# A minibinder against a SnoaL-like polyketide cyclase

The target is a SnoaL-like polyketide cyclase from Haloferacales.

Target sequence: MDESVRTRAEELQREYTETVWNRGEVDGADEHFADDVVVHDVPQTADYEGRDAFKQWVQEIRTAFPDFEVDVEGVVVGDDAIVARWVARGTNEGELSAFGVPPTGESVEWSGVTVYEMEGEEIVEAWWYYDMLGLLTQLGTIPEAPTA

Starting binder sequence: GMSEREARELAMELLAAIEYYKKKGKLSPEEAERLRQAVYQARDDDELEEALIQHGGNKEVARLLLRVIRERR

In silico complex, binder last:
């Protein structure tokens, strides 16, 4: 793979992250994601099917953390996949409904990895791996035991 | 040397990539398990790199996993 192709892929990944996650311009996903994309939130065992479901989740995170910010610390570009490592941070001033967490006022930082499956420059599937236990611990929430 | 946090993040990155390639059929379940065990057991990134080089499987997988290790240096 040409180094300039890898550099472009990394630039697009950083642009999407800044636009959608850091600025909250969720319709920016239309330029980076397939309409029928599937995003897997692995720690939650939850799937977001389609761009609209993904945008709704971004909005939920930014509601819980109005100052949400994610830094992409590294991007490794393969032939059909991109592996991105990141650190997110925010102050829990809103409800984080997915975890049943009220506004706690806690400032938190957590890390993760996303694997993006690409078709050309378009994301068609993604998997999120992140330190959910560390996040919930910082929020003062006692993790629930996994159910069978 | 890597900090404990950096080691956890590297492991997460490698395990995520291994699972992806298993799902796409580019690693057999047995190959994926051997690689996961190498990630869990390695004492440093040199051991990880050696294990990945010797895994004997798909070269695209090996190339990506090796870049994950090397780009953290």
């Amino acid at each position: 793979m040409d180094e300039s192709v890898r550099t472009r892929a990394e630039e697009l990944q950083r642009e999407y992250t800044e636009t959608v996650w850091n600025r909250g311009e969720v319709d920016g996903a239309d330029e980076h994601f397939a309409d029928d994309v599937v995003v897997h939130d692995v720690p939650q065992t939850a799937d977001y099917e389609g761009r609209d479901a993904f945008k709704q989740w971004v909005q939920e995170i930014r509601t819980a953390f109005p100052d949400f910010e994610v830094d992409v610390e590294g991007v490794v570009v393969g032939d059909d996949a991109i592996v991105a490592r990141w650190v997110a941070r925010g102050t829990n001033e809103g409800e984080l409904s997915a975890f049943g967490v009220p506004p706690t006022g806690e400032s938190v930082e957590w890390s993760g990895v996303t694997v993006y499956e690409m078709e050309g420059e378009e994301i068609v599937e993604a998997w999120w791996y992140y330190d959910m236990l560390g996040l919930l611990t910082q929020l003062g929430t006692i993790p629930e035991a996994p159910t069978a | 040397g890597m900090s404990e946090r950096e080691a956890r993040e590297l492991a997460m990155e490698l395990l995520a990539a291994i699972e992806y390639y298993k799902k796409k059929g580019k690693l057999s379940p047995e190959e994926a398990e051997r690689l996961r065990q190498a990630v869990y057991q390695a004492r440093d990134d040199d051991e990880l790199e050696e294990a990945l080089i010797q895994h004997g499987g798909n070269k695209e997988v090996a190339r990506l996993l090796l870049r994950v290790i090397r780009e953290r240096r």

All structures and rankings here come from computed predictions of the interface, not from measured affinities.

## Helix 4 and its neighbors on the target

The first variant is Y21F+L64K. In the starting binder, Y21 on helix 1 only grazes target A81, while L64 on helix 4 packs against target V83. This variant is a far poorer predicted binder, and the starting design remains the running best. No reliable pose emerges. Placing a charged lysine against a valine is a plausible cause, but the lost tyrosine hydroxyl may also matter.

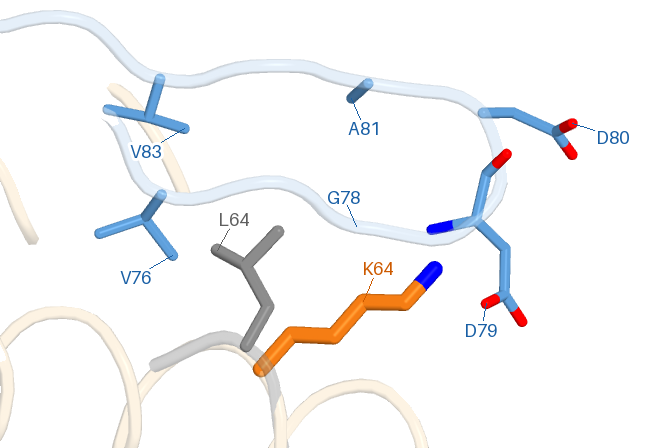
L64K laid onto the earlier design's pose near target V76, A81 and V83, with the old side chain gray, the new one orange and target residues blue. Throughout, dashed lines are the polar contacts of just the one model drawn; the description keeps to bonds found in a majority of the models.

R67Y replaces a binder arginine that rests on target V76 and hydrogen-bonds to the backbone of V77, close to the like-charged target R6. It ranks far lower, and its placement on the target is uncertain. Any relief from charge repulsion is probably outweighed by losing the backbone bond or having to fit a rigid ring.

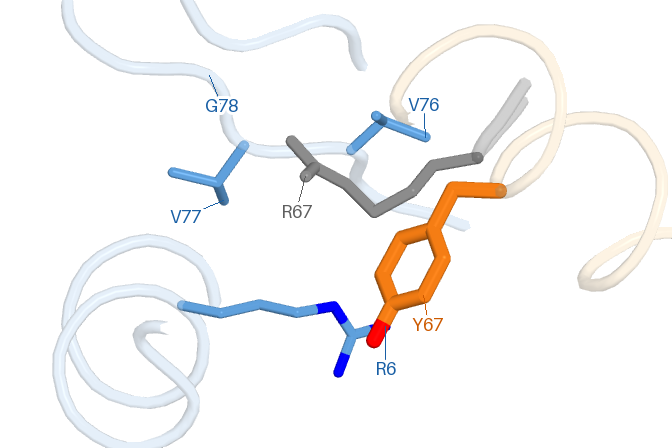
R67Y beside target R6, V76 and V77.

R72H changes another helix 4 arginine, which lies against target R85 despite their shared positive charge. The result is a better predicted binder and becomes the running best. H72 still packs against R85 and now hydrogen-bonds to it. A mostly neutral histidine can accept a hydrogen bond from arginine, so the edit likely turns a repulsion into an attraction.

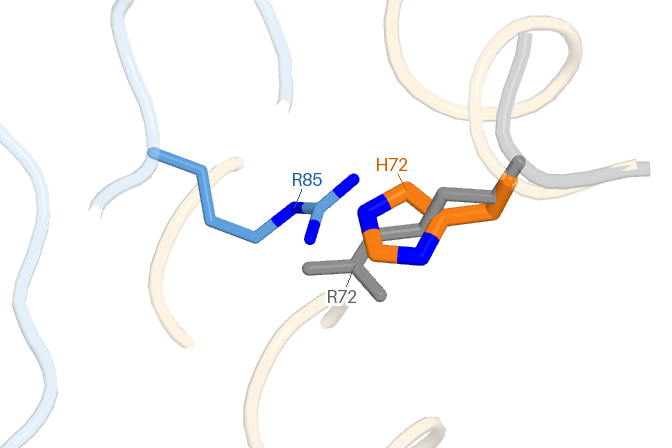
R72H with target R85.

## The target's strands around V83, R85 and Y129

A16S adds a hydroxyl to a small helix 1 residue that sits against target Y129. The variant ranks lower. S16 touches target V113 as well as Y129, and binder E9 gains a salt bridge to target R85, but binder M12, E13 and Y20 each give up some packing. A hydroxyl may be poorly satisfied in this nonpolar spot, and serine also favors a helix less than alanine does.

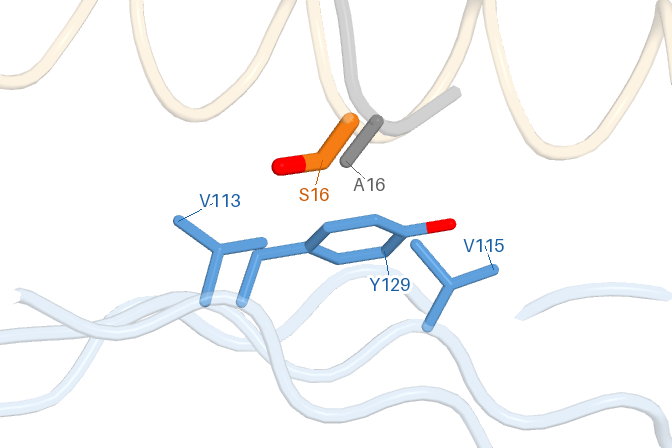
A16S among target V113, V115 and Y129.

H72V removes the binder histidine that packs against and hydrogen-bonds to target R85. This is a poorer predicted binder, so H72 stays. The valine hardly reaches R85 and cannot accept a hydrogen bond. Since it is uncharged too, histidine seems to offer more than the removal of a positive charge.

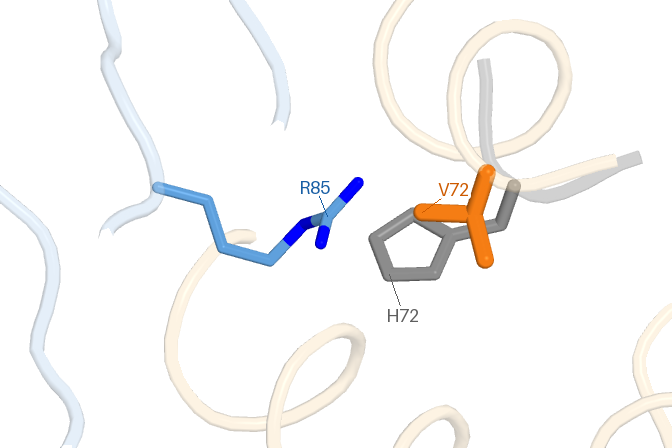
H72V next to target R85.

A17H enlarges a helix 1 alanine that only brushes target V83 and V115. It ranks far below the running best. H17 packs against V83, but binder E13 loses its own contact there. At the edges, binder E9 picks up target S111 and binder E60 leaves target D79. The ring probably needs more room than is available and shifts the binder on the strands.

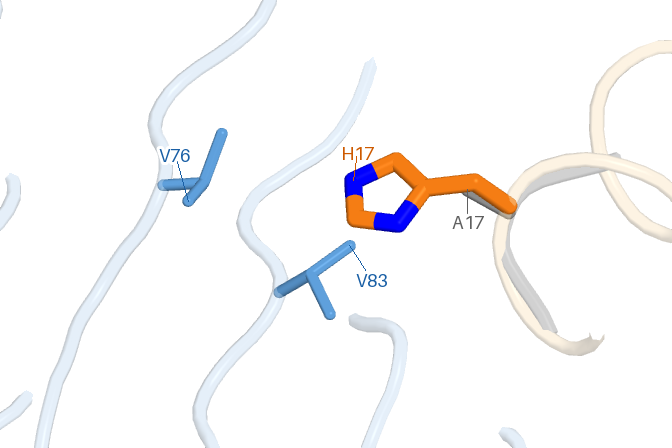
A17H near target V76 and V83.

Y20N shortens a binder tyrosine that spreads across target A81, V115, E117 and W127. The variant is a much poorer predicted binder, with no dependable pose. Asparagine is too small and polar to cover the same surface, which suggests that the aromatic ring is a main anchor.

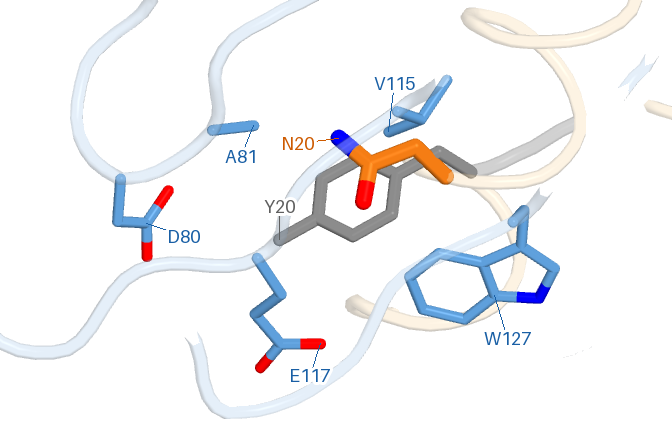
Y20N with target A81, V115, E117 and W127.

E13L replaces a binder glutamate that packs against target V83, R85 and V113 and forms a salt bridge with R85. Again the ranking is far lower, and the prediction cannot settle on a pose. Leucine might suit the valines, but it offers the arginine no polar partner, the likely reason for the loss.

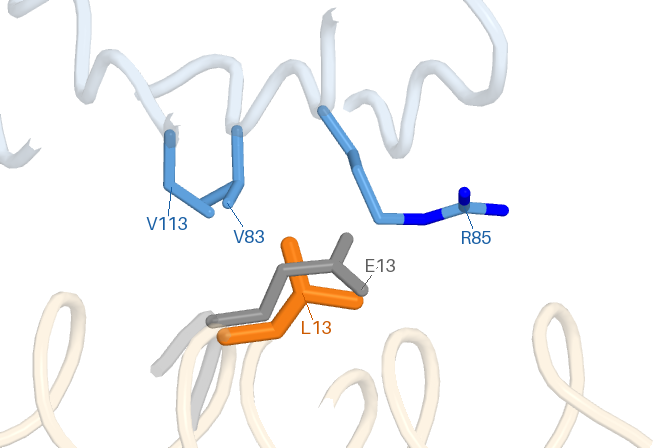
E13L against target V83, R85 and V113.

## Around target V76

V68I adds a carbon to a helix 4 valine that contacts target V76. This variant ranks higher and becomes the running best, keeping H72. I68 reaches both V76 and V83 of the target, and binder E9 forms a salt bridge with target R85, although binder L64 loses V83 and M12 loses target Y129. The slightly longer side chain probably fills the space between the valines better while keeping it nonpolar.

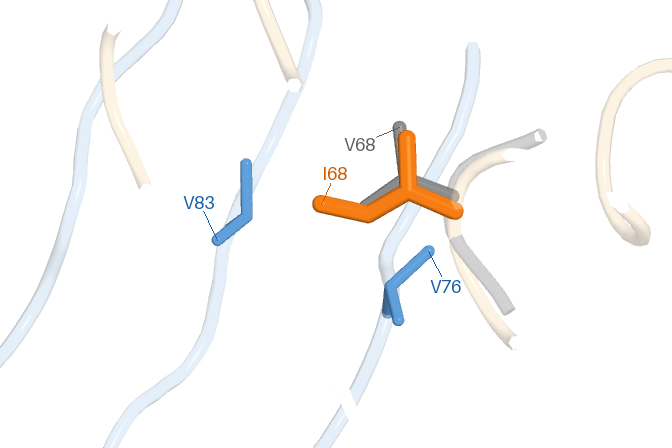
V68I with target V76 and V83.

I68Q puts an amide in place of the binder isoleucine that spans target V76 and V83. It is a far poorer predicted binder, and no convincing complex is found. Valine side chains offer no hydrogen bonds, so burying glutamine against them would likely cost its contacts with water and return little.

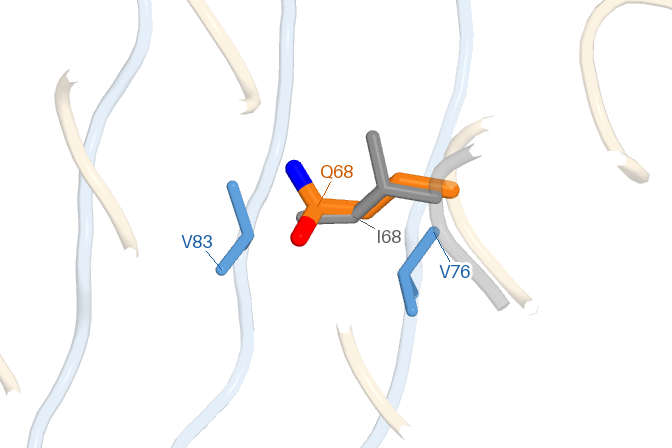
I68Q beside target V76 and V83.

E19D+E71A shortens two binder glutamates: E19 on helix 1 just skims target Y129, and E71 on helix 4 lies against target V76. The pair gives a better predicted binder, and both edits join H72 and I68 in the running best.

D19 packs against Y129 and hydrogen-bonds to it, while A71 scarcely meets V76. Binder Y20 trades packing on target E117 for a hydrogen bond. Binder M12 and A16 gain packing on target S111 and V113 respectively, whereas binder E13 leaves V113 and binder K26 loses a salt bridge to target D80. The shorter acid may meet the tyrosine more neatly, and alanine may spare V76 a charged neighbor, but neither edit is tested alone.

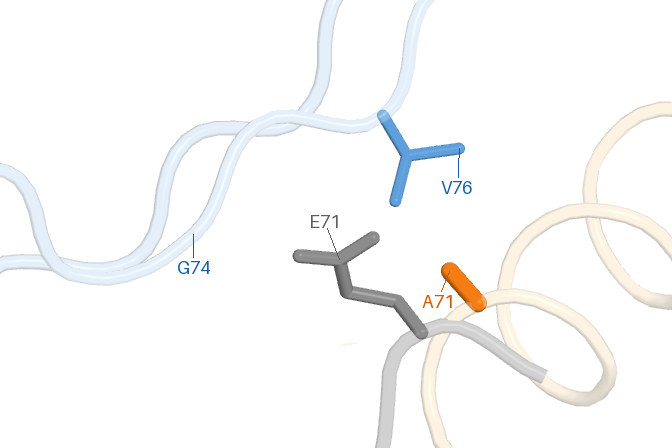
E71A near target G74 and V76.

L64I+R67N alters binder L64, which is back against target V83 in the running best, and binder R67, which now lies against the like-charged target R6. The variant ranks lower. I64 contacts target V76, V77 and G78 instead of V83, and N67 only grazes V76. New contacts appear, including a salt bridge from binder R5 to target E109, but the E9 salt bridge to target R85 and the Y20 hydrogen bond to target E117 disappear. The binder may sit less favorably overall, though the two edits cannot be separated.

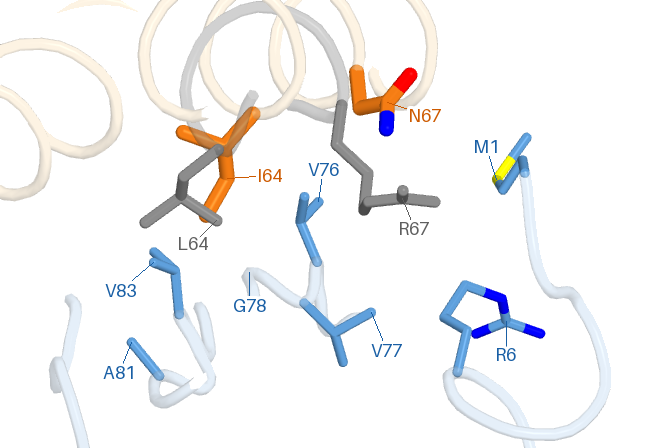
L64I+R67N with target R6, V76, V77, G78 and V83.

## Target R85 and the neighboring valines

E9D shortens a binder acid that packs and forms a salt bridge with target R85 while sitting near the like-charged target E73. It ranks about level with the running best, which keeps E9. Aspartate preserves both the attraction and the repulsion, so this position appears to tolerate either length of acid.

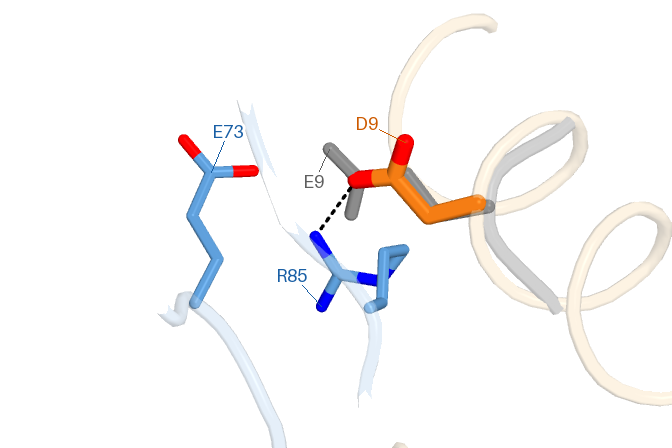
E9D with target E73 and R85.

E13H exchanges the binder glutamate that contacts target V83 and forms a salt bridge with R85. A poorer predicted binder results. H13 packs against target V83, R85 and V113 and hydrogen-bonds to the V83 backbone, but the salt bridge is gone. That polar contact may explain why histidine costs less than leucine did, yet it apparently cannot replace the negative charge.

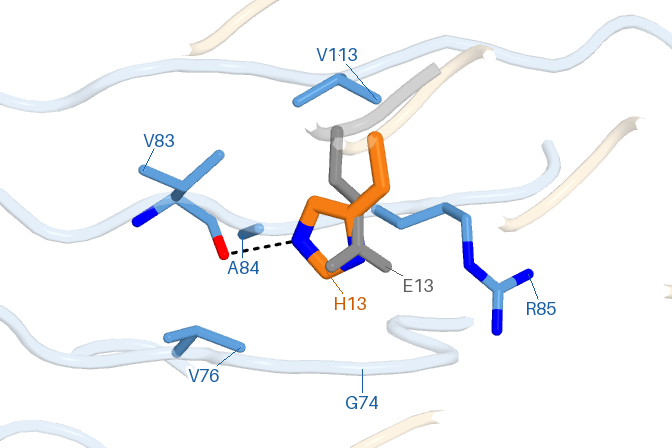
E13H among target V83, R85 and V113.

I68F places an aromatic ring where the binder isoleucine, in the current running best, rests on target V76. It ranks far lower. F68 touches both V76 and V83, but binder E13 and L64 lose V83, and binder Y20 loses its hydrogen bond to target E117. The ring probably crowds out its neighbors, so nonpolar character helps here only if the size fits.

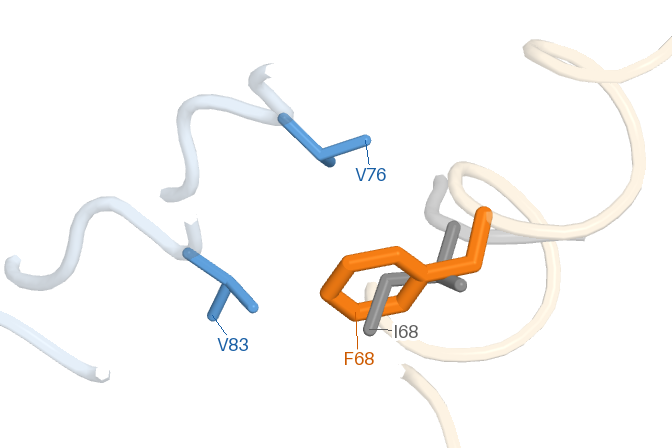
I68F against target V76 and V83.

E13Y+K24Q removes two charges from helix 1. Binder E13 packs against target V83 and pairs with R85, while binder K24 forms salt bridges with target E117 and E125 and touches W127. This variant is a far poorer predicted binder and has no trustworthy pose. Losing charge pairing at both ends of the contact is a likely cause, perhaps worsened by the bulk of tyrosine, but each edit's share is unknown.

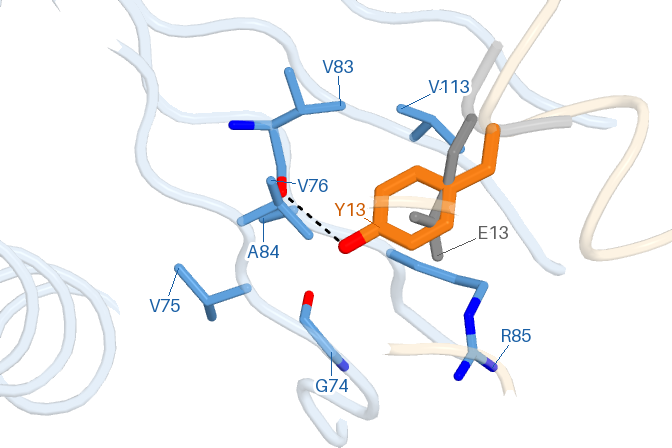
E13Y near target V76, V83, R85 and V113.

## What this target wants from a binder

The best design overall carries E19D+V68I+E71A+R72H. It ranks far higher than the starting binder, and its interface is predicted with confidence.

Final binder sequence: GMSEREARELAMELLAAIDYYKKKGKLSPEEAERLRQAVYQARDDDELEEALIQHGGNKEVARLLLRIIRAHR

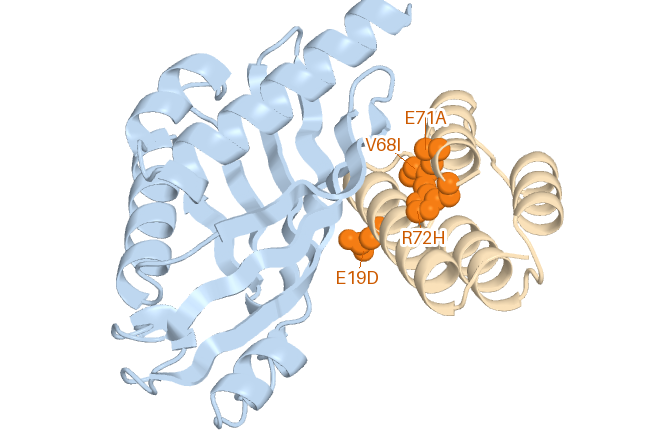
The whole final complex, with the target pale blue, the binder pale orange and side chains that differ from the start shown as orange spheres.

The predictions favor helix 1 lying across the target's strands, with a large aromatic side chain at binder position 20 covering target A81, V115 and W127 and hydrogen-bonding to E117. Binder positions 16 and 17 do best as alanine among the residues tried. Binder M12 and K23 add packing in the model, though neither is varied.

Around target R85, the predictions favor acids and hydrogen-bond acceptors: glutamate at binder position 13, either acid at 9 and histidine at 72. Binder D19 meets target Y129, and binder K24 pairs with target E117 and E125. The support for D19 is shared with A71, and K24 is changed only alongside E13.

On helix 4, the predictions favor medium-sized aliphatic side chains against target V76 and V83, with isoleucine at binder position 68 and, on less direct evidence, leucine at 64. Binder R67 is worth keeping despite the nearby target R6, since both variants that replace it rank lower.

The changes to avoid, by these predictions, are shrinking binder Y20, removing the charge at 13, placing polar groups at 16 or 68, and introducing rings at 17, 67 or 68. A side chain that gains contacts of its own can still lower the ranking, apparently by displacing those of its neighbors.